# Substitutions in a minibinder against an allophanate hydrolase C-terminal domain-containing protein

The target is an allophanate hydrolase C-terminal domain-containing protein from Frankiaceae.

Target sequence: MTDPPRPARPSPAASPEPAVPLLVVGAHMAGFPAHGRISRHGAVPLGRVRTAPGYRLHDLGGDPARPGLVRDPAVTTSATGELWRLPRPAIAELLLETVPPLGFGWVDLADGRRVLGYLCEAAATAGRPLVPDGDWRRRLP

Starting binder sequence: PSEEDEELLRDLLRVIIRRYFGPSSEDERRRRRRRRSSDDEERRRRLFRRNLRQFLRLYEELMESQR

The predicted pose of the binder on its target:
């Protein structure tokens, strides 16, 4: 009896759409340089999450620096990120604007869910340091 | 579970079609050509093709994992 209606305001011409969770692990997180790319679509925070084991997070460098997340069944590490809810058209826009070596992929979370998230081409991580604890917020400038 | 993901992929495909092949996207492409160099246009075309292939991989992975 306490199921509040979803706001329809971020898409004023369209009816409400089902929520789509998106895992972000770096520049799109709250307080980071690319967060505006998701907040402009009315992204709603769903909280911090960790991936299942089998993921490594690397510092790819750059200005600003960004991380790359790679699925690697040979490792037992996992990464920390944020889960954000966006409308389906926003997900399409984000996918189409994604720049190599990043791309969208299905990511397994520690709690058993499978969500879309930003992954990185493994080749781009060659020689790049691991991010401490797999958590970009713990990376210092 | 897979019905929501299938609907998502259909909506993504619909958005791609509208944005890159619809009448309003033709007007937007004409505006972009007037304001941008040919190198930027080529780079954007390469990015679009790469991201479309990535979209198709998402679909393939979904169909292979269906239970």
């Amino acid at each position: 009896m306490t199921d509040p209606p979803r706001p329809a305001r971020p898409s004023p011409a369209a009816s409400p759409e089902p929520a789509v969770p998106l895992l972000v692990v770096g520049a799109h997180m709250a307080g980071f340089p690319a967060h505006g790319r998701i907040s402009r679509h009315g992204a709603v925070p769903l909280g911090r999450v960790r991936t299942a084991p089998g993921y490594r997070l690397h510092d790819l460098g750059g200005d600003p620096a960004r991380p790359g997340l790679v699925r690697d069944p040979a490792v037992t590490t996992s990464a920390t990120g944020e889960l954000w809810r966006l409308p389906r058209p926003a997900i399409a826009e984000l996918l189409l604007e994604t720049v190599p070596p990043l791309g969208f992929g299905w990511v397994d979370l520690a709690d058993g869910r499978r969500v879309l998230g930003y992954l990185c081409e493994a080749a781009a991580t060659a020689g790049r340091p691991l991010v401490p604890d797999g958590d970009w917020r713990r990376r210092l400038p | 579970p897979s019905e929501e993901d299938e609907e998502l992929l259909r909506d993504l495909l619909r958005v791609i079609i509208r944005r890159y092949f619809g009448p309003s996207s033709e007007d937007e492409r004409r505006r972009r050509r007037r304001r941008r160099s040919s190198d930027d246009e080529e780079r954007r075309r390469r990015l679009f093709r790469r991201n479309l292939r990535q979209f198709l991989r998402l679909y393939e992975e979904l169909m292979e994992s269906q239970r």

All structures and outcomes here are computed predictions, not laboratory measurements.

## Helices 1 and 3 around target W106 and R88

Variant 1 introduces L12H+L58F+E61R+S65T into the starting binder. L12 in helix 1 rests on target I91 and A92. In helix 3, L58 lies against target F104, G105, W106 and L116, with a backbone hydrogen bond to W106, while E61 contacts target W106 and S65 grazes target R114. The variant is a far poorer predicted binder, with no reliable placement on the target. Polarity at position 12 or bulk at 58 could disturb nonpolar packing, but neither is isolated. The starting sequence remains the working design.

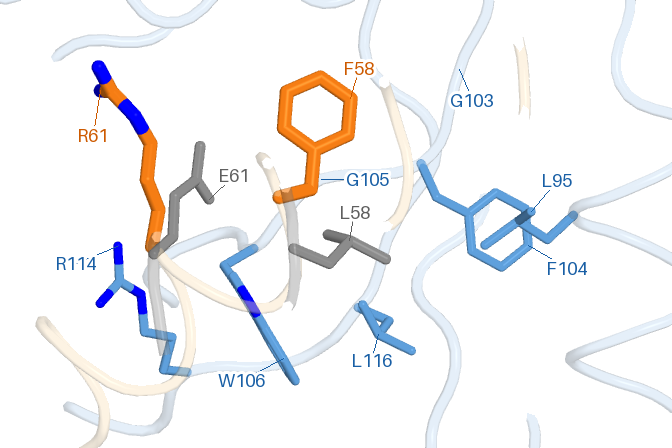
L58F and E61R are overlaid on the earlier pose near target F104, W106 and R114, with old side chains gray, new ones orange and target residues blue. Dashes in these pictures mark polar contacts in a single prediction; the discussion ignores those that don't recur across predictions.

Variant 2, E4V, replaces a helix 1 glutamate that only brushes target R88. It underperforms in silico, and its binding mode is uncertain. So slight a contact does not explain the loss.

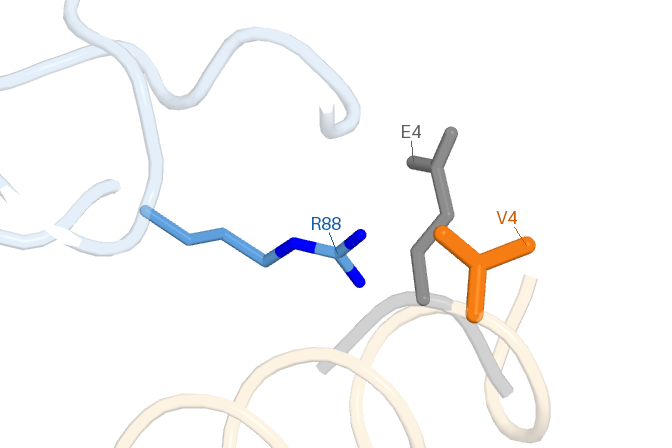
E4V is shown beside target R88.

Variant 3, D5T, changes the next residue, which leans on target W106. The substitution is predicted to be harmful and yields no dependable pose. Aspartate suits the start of a helix, so β-branched threonine may support the local structure less well.

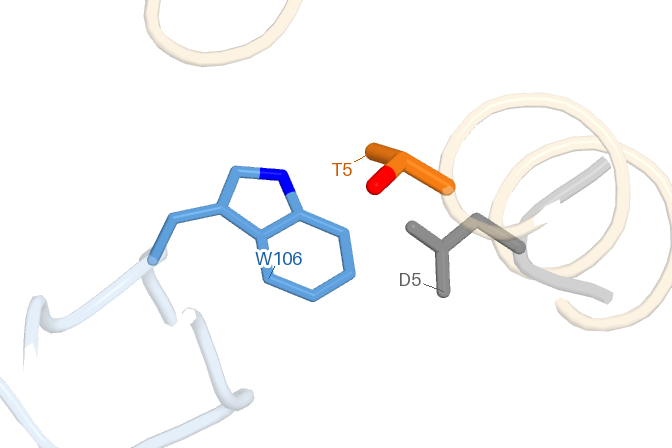
D5T is shown with target W106.

Variant 4 is E4D+Y20L+L58V+L62W. Binder E4 and L62 skim target R88 and W106, respectively, Y20 meets target L96, and L58 covers the target's F104–W106 strand. The modelled interface deteriorates, leaving the new contacts uncertain. Valine may underfill the leucine site, although any of the four changes could be responsible.

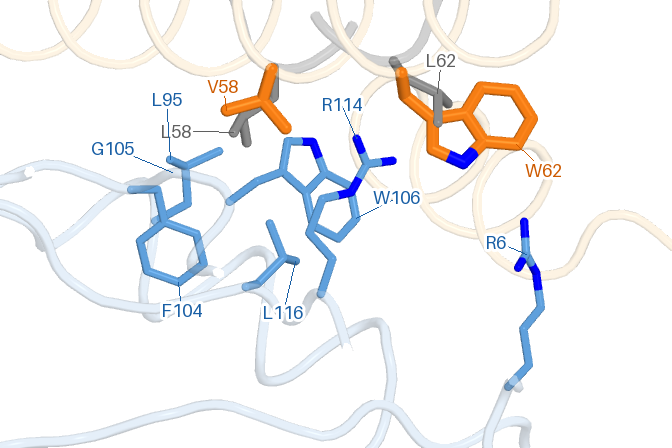
L58V and L62W appear with target F104, W106, R114 and L116.

Variant 5, L58F+S65T, alters the same strand-facing leucine and the serine at the edge of target R114. It underperforms severely in silico and cannot be placed with confidence. The other two substitutions of variant 1 are thus unnecessary for a large loss. Crowding by phenylalanine is the likelier cause, although S65T accompanies it both times.

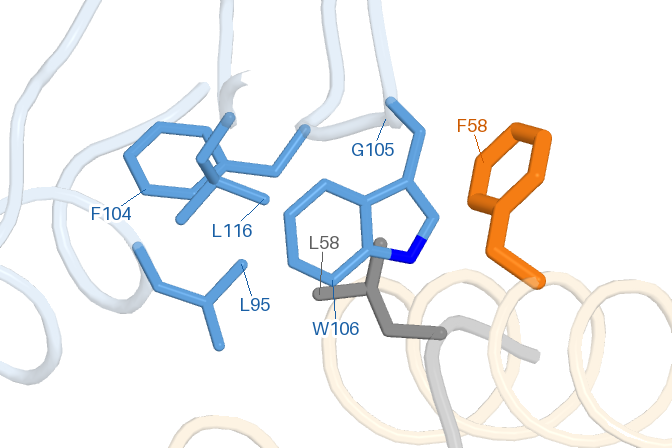
L58F is shown among target L95, F104, G105, W106 and L116.

## The middle of helices 1 and 3

Variant 6 applies L47T+R50M+F55A+E61N to the still unchanged working design. Binder L47, F55 and E61 touch target V99, L95 and W106, respectively. R50 lies on target P100, hydrogen-bonds to the backbone of target L102 and pairs with target E121. The combination is predicted to be very harmful. No reliable pose emerges, plausibly because several helix 3 contacts are stripped back together.

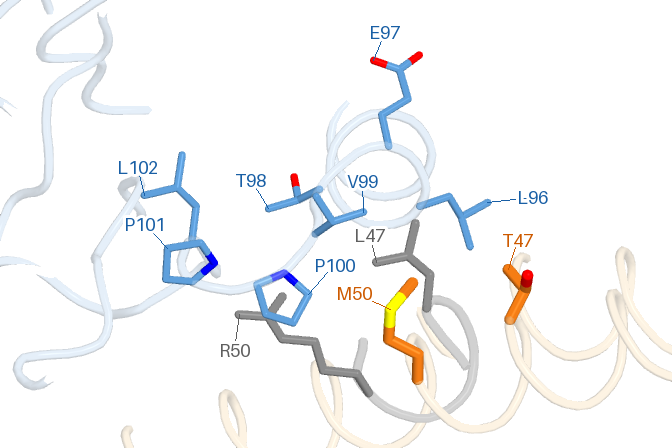
R50M and L47T are drawn along target residues L96 to L102.

Variant 7, D11S, replaces an aspartate that sits against target R88 and forms a salt bridge with it. The change is predicted to be harmless but brings no gain and is not kept. Serine still touches R88 and hydrogen-bonds to it, suggesting that a neutral polar contact can stand in for the charge pair.

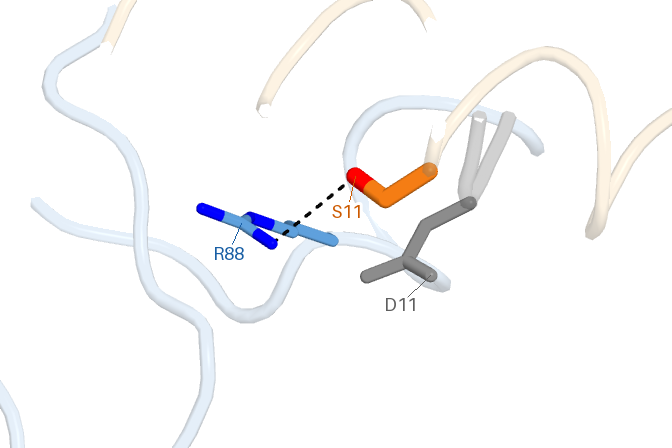
D11S is shown next to target R88.

Variant 8, D11E+R50Y, changes the salt-bridge partners of target R88 and E121. It outperforms the starting binder in silico and becomes the working design. Both bridges disappear, but E11 lies against target R88 and P89, while Y50 covers target V99 and P100 and keeps the bond to the L102 backbone. An aromatic ring plausibly suits this nonpolar, proline-containing loop, although neither substitution is tested alone. Elsewhere, binder L8 gains target I91, I16 shifts from target L96 to L95, R19 trades a salt bridge with target E93 for contact with L96, and L47 loosens its contact with target V99.

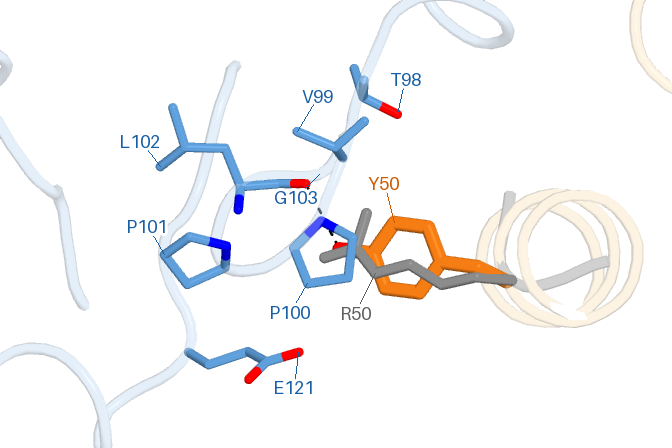
R50Y is shown with target V99, P100, L102 and E121.

Variant 9, N51I, replaces an asparagine lying against target L95 and L96. The modelled interface improves, and the substitution is carried forward. Isoleucine touches the same two leucines, so the gain probably reflects a better chemical match: a hydrocarbon side chain avoids the cost of shielding a polar amide from water.

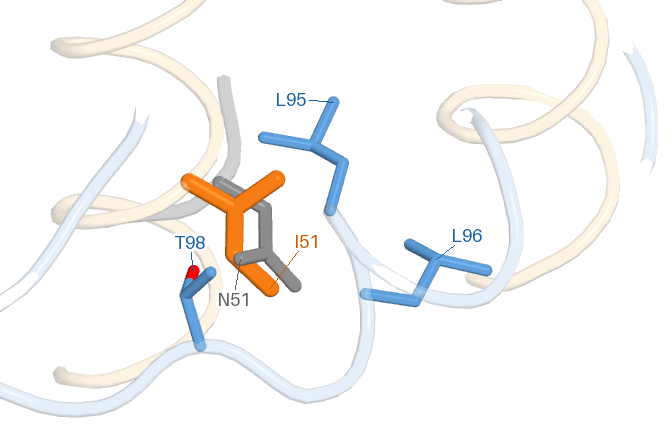
N51I appears beside target L95, L96 and T98.

## The helix 1 edge facing target R88

Variant 10, E7A, shortens a glutamate that rests on target R88. It performs much like the working design in silico and is not adopted. Alanine scarcely reaches R88, so this particular contact appears dispensable.

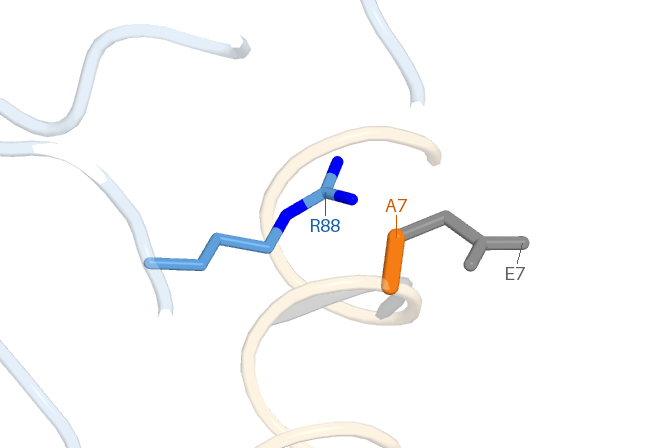
E7A is shown with target R88.

Variant 11, E7A+D40E, pairs that change with one at a helix 3 aspartate lacking any persistent target contact. The modelled interface fares about the same, and neither is kept. A7 again only grazes target R88, and E40 finds no partner.

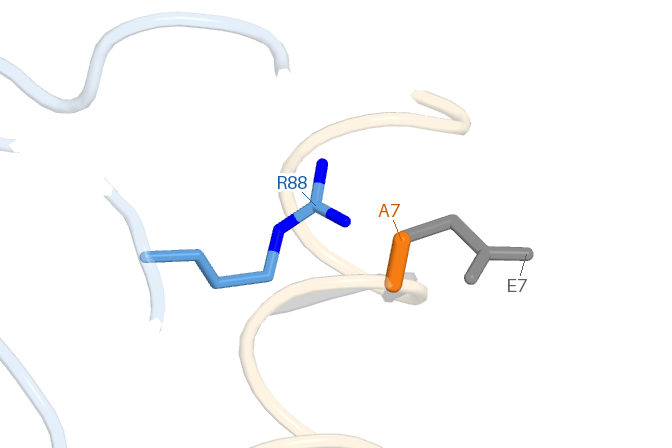
E7A in variant 11 is drawn near target R88.

Variant 12, E4L+E11A, removes two glutamates, the first brushing target R88 and the second lying against it. It is a poorer predicted binder and is set aside. L4 makes only glancing contact with target P18 and R88, as does A11 with R88. Lost packing or reduced negative charge near the arginine may matter, but variant 2 shows that changing position 4 alone can also be costly.

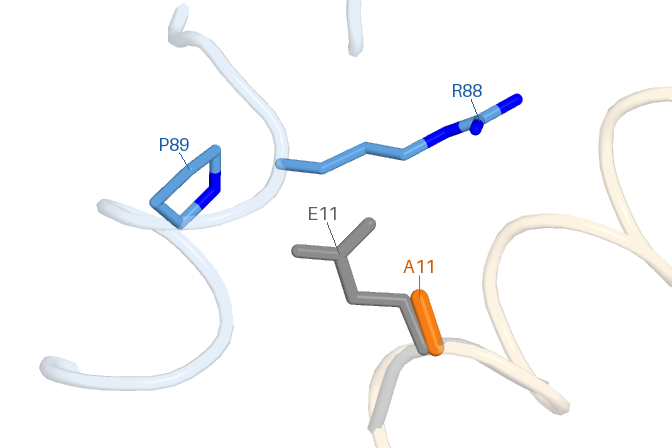
E11A is shown beside target R88 and P89.

## The surface around target L95 and L96

Variant 13 is E7A+V15A+L47K+Q54I. In the working design, E7 contacts target R88, V15 meets target A92 and L96, and L47 is modelled against target V99. Q54 lies on target L95 and G103 and hydrogen-bonds to target T98 and the F104 backbone. The variant is a better predicted binder, and all four substitutions enter the working design.

I54 gives up those hydrogen bonds and nestles against target L95, G103 and F104, while K47 bonds to the backbone of target L96. Both alanines make only faint contacts, and binder E11 picks up target P89 again. Nonpolar packing at position 54 is a plausible source of the gain, but only E7A has been tested alone, without effect.

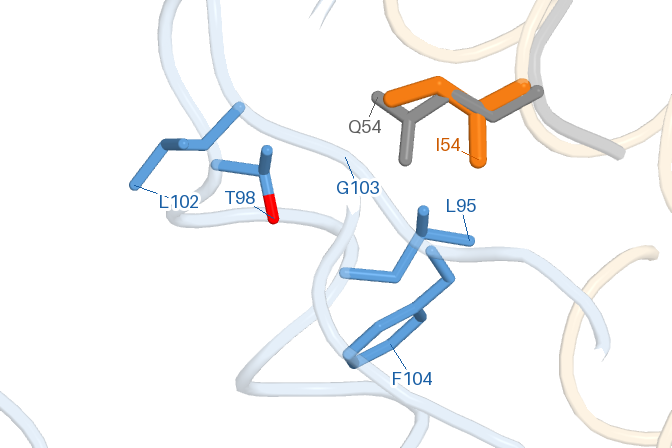
Q54I is shown among target L95, T98, L102, G103 and F104.

Variant 14 is L8E+L9M+I16T+I51Q. Binder L8 contacts target V20 and I91, L9 skims target W106, I16 meets target L95, and I51 lies on target L95, L96 and T98. The modelled interface deteriorates sharply, with no trustworthy pose, and the variant is dropped. Three nonpolar contact residues become polar or charged at once, which probably suits this hydrophobic surface poorly.

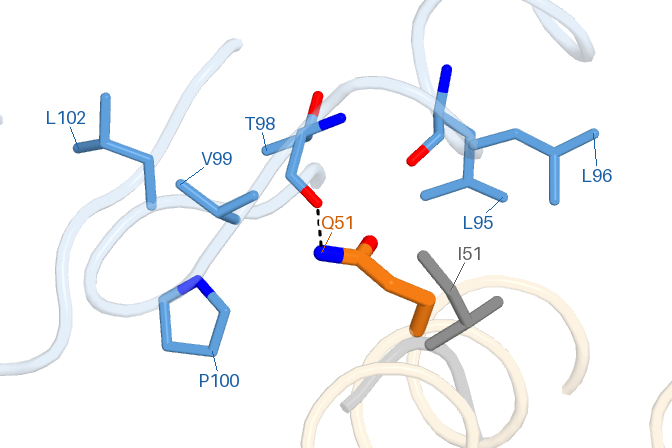
I51Q appears with target residues including L95, L96 and T98.

## Peripheral positions and the borders of the central patch

Variant 15, E41A, alters a helix 3 residue with no stable target contact. It is predicted to be harmless but is not retained. Alanine likewise stays out of the interface, which probably explains the indifference.

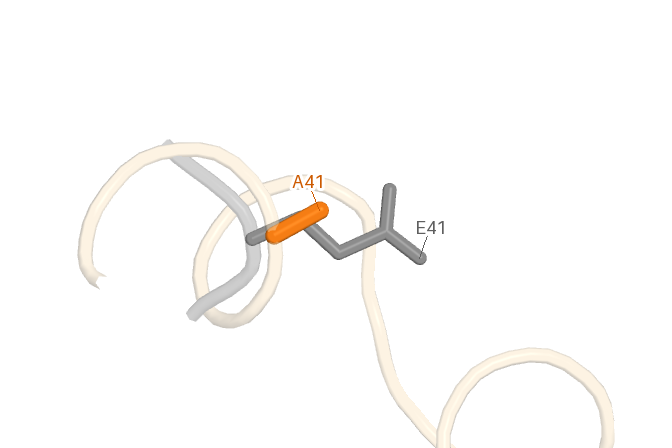
E41A is shown with no target residue close enough to draw.

Variant 16, F21A+S25A, changes residues in helices 1 and 2, neither of which consistently touches the target. It is a comparable predicted binder, and the working design stands. Neither alanine gains a contact, suggesting that these side chains add little to the interface.

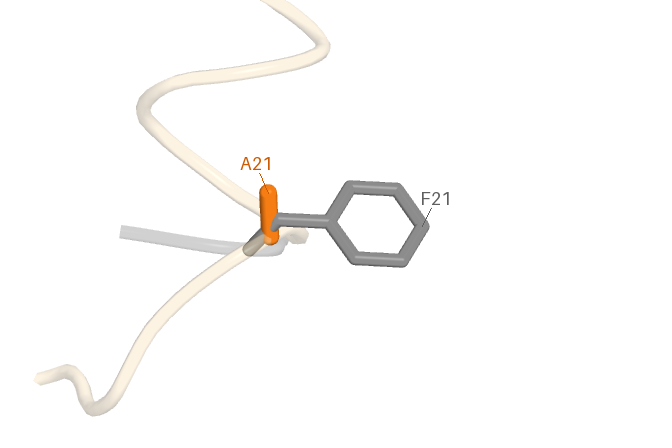
F21A is drawn without nearby target residues.

Variant 17, D5K+R19N, replaces residues resting on target W106 and L96, respectively. It roughly matches the working design in silico and is not kept. Both contacts persist and K5 adds a hydrogen bond to the backbone of target R114, while binder L8 loses target V20. Gains and losses may cancel, and negative charge at position 5 seems unnecessary in this background.

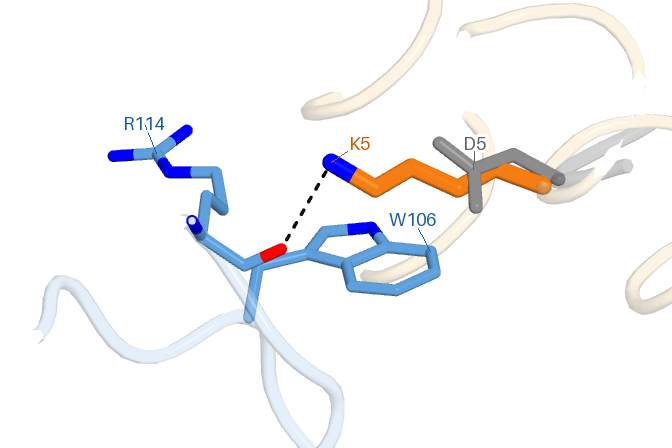
D5K is shown with target W106 and R114.

Variant 18 is D5Y+K47L+I51H+R67Q. Binder D5 touches target W106, K47 bonds to the backbone of target L96, I51 contacts target L95, L96 and T98, and R67 has no regular partner. The set is predicted to be harmless overall and is not carried forward. Y5 keeps target W106 and bonds to the R114 backbone, whereas L47 only skims target T98–P100. H51 lies against both target leucines and hydrogen-bonds to the backbone of L95 and T98. A polar residue may therefore be acceptable at position 51 if it finds bonding partners, though the other changes could mask a cost.

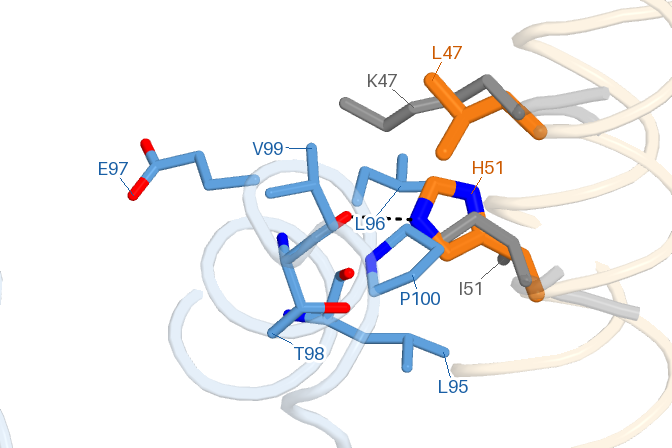
I51H and K47L are drawn along target residues L95 to P100.

Variant 19, R34G, replaces a binder loop arginine that makes no lasting target contact. Performance in silico is essentially unchanged, and the substitution is not adopted. Glycine also makes no steady contact, consistent with a position outside the interface.

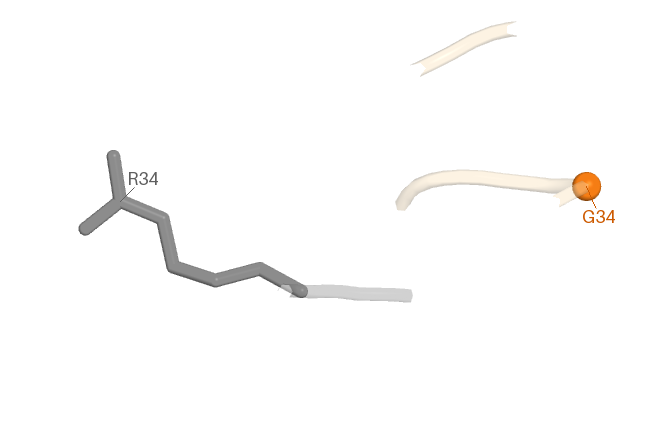
R34G is shown with the old binder overlaid on the new pose and no target residue in range.

## The complete interface

The best design overall is variant 13, which carries E7A+D11E+V15A+L47K+R50Y+N51I+Q54I. It is a far better predicted binder than the starting sequence, and its interface is modelled with confidence.

Final binder sequence: PSEEDEALLRELLRAIIRRYFGPSSEDERRRRRRRRSSDDEERRRRKFRYILRIFLRLYEELMESQR

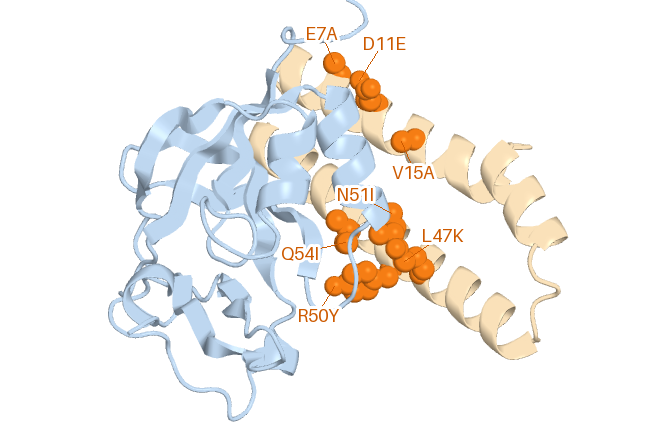
The final complex is shown with the target pale blue, the binder pale orange and side chains that differ from the start as orange spheres.

The predictions favor a largely nonpolar face built from helices 1 and 3. Binder L8, L12 and I16 cover target V20, I91, A92 and L95, while I51 and I54 meet the patch around target L95, L96 and F104. Leucine is favored at position 58, against the target's F104–W106 strand and L116. Tyrosine at 50 and lysine at 47 supply hydrogen bonds to the target backbone. Among the retained substitutions, only N51I is predicted to be helpful on its own evidence, since the others arrive in groups.

At the rim, the predictions favor a polar or acidic side chain at position 11 that reaches target R88, without requiring a salt bridge. Binder D5 and R19 contact target W106 and L96 but tolerate some replacements, and E61 pairs with target R114. Binder positions 7, 21, 25, 34, 40 and 41 accept the changes tried.

The predictions disfavor threonine at position 5 and every variant that replaces E4, despite its slight contact. On the evidence of combined substitutions, they also argue against phenylalanine or valine at 58, trimming several helix 3 contacts together, and making positions 8, 16 and 51 polar at once.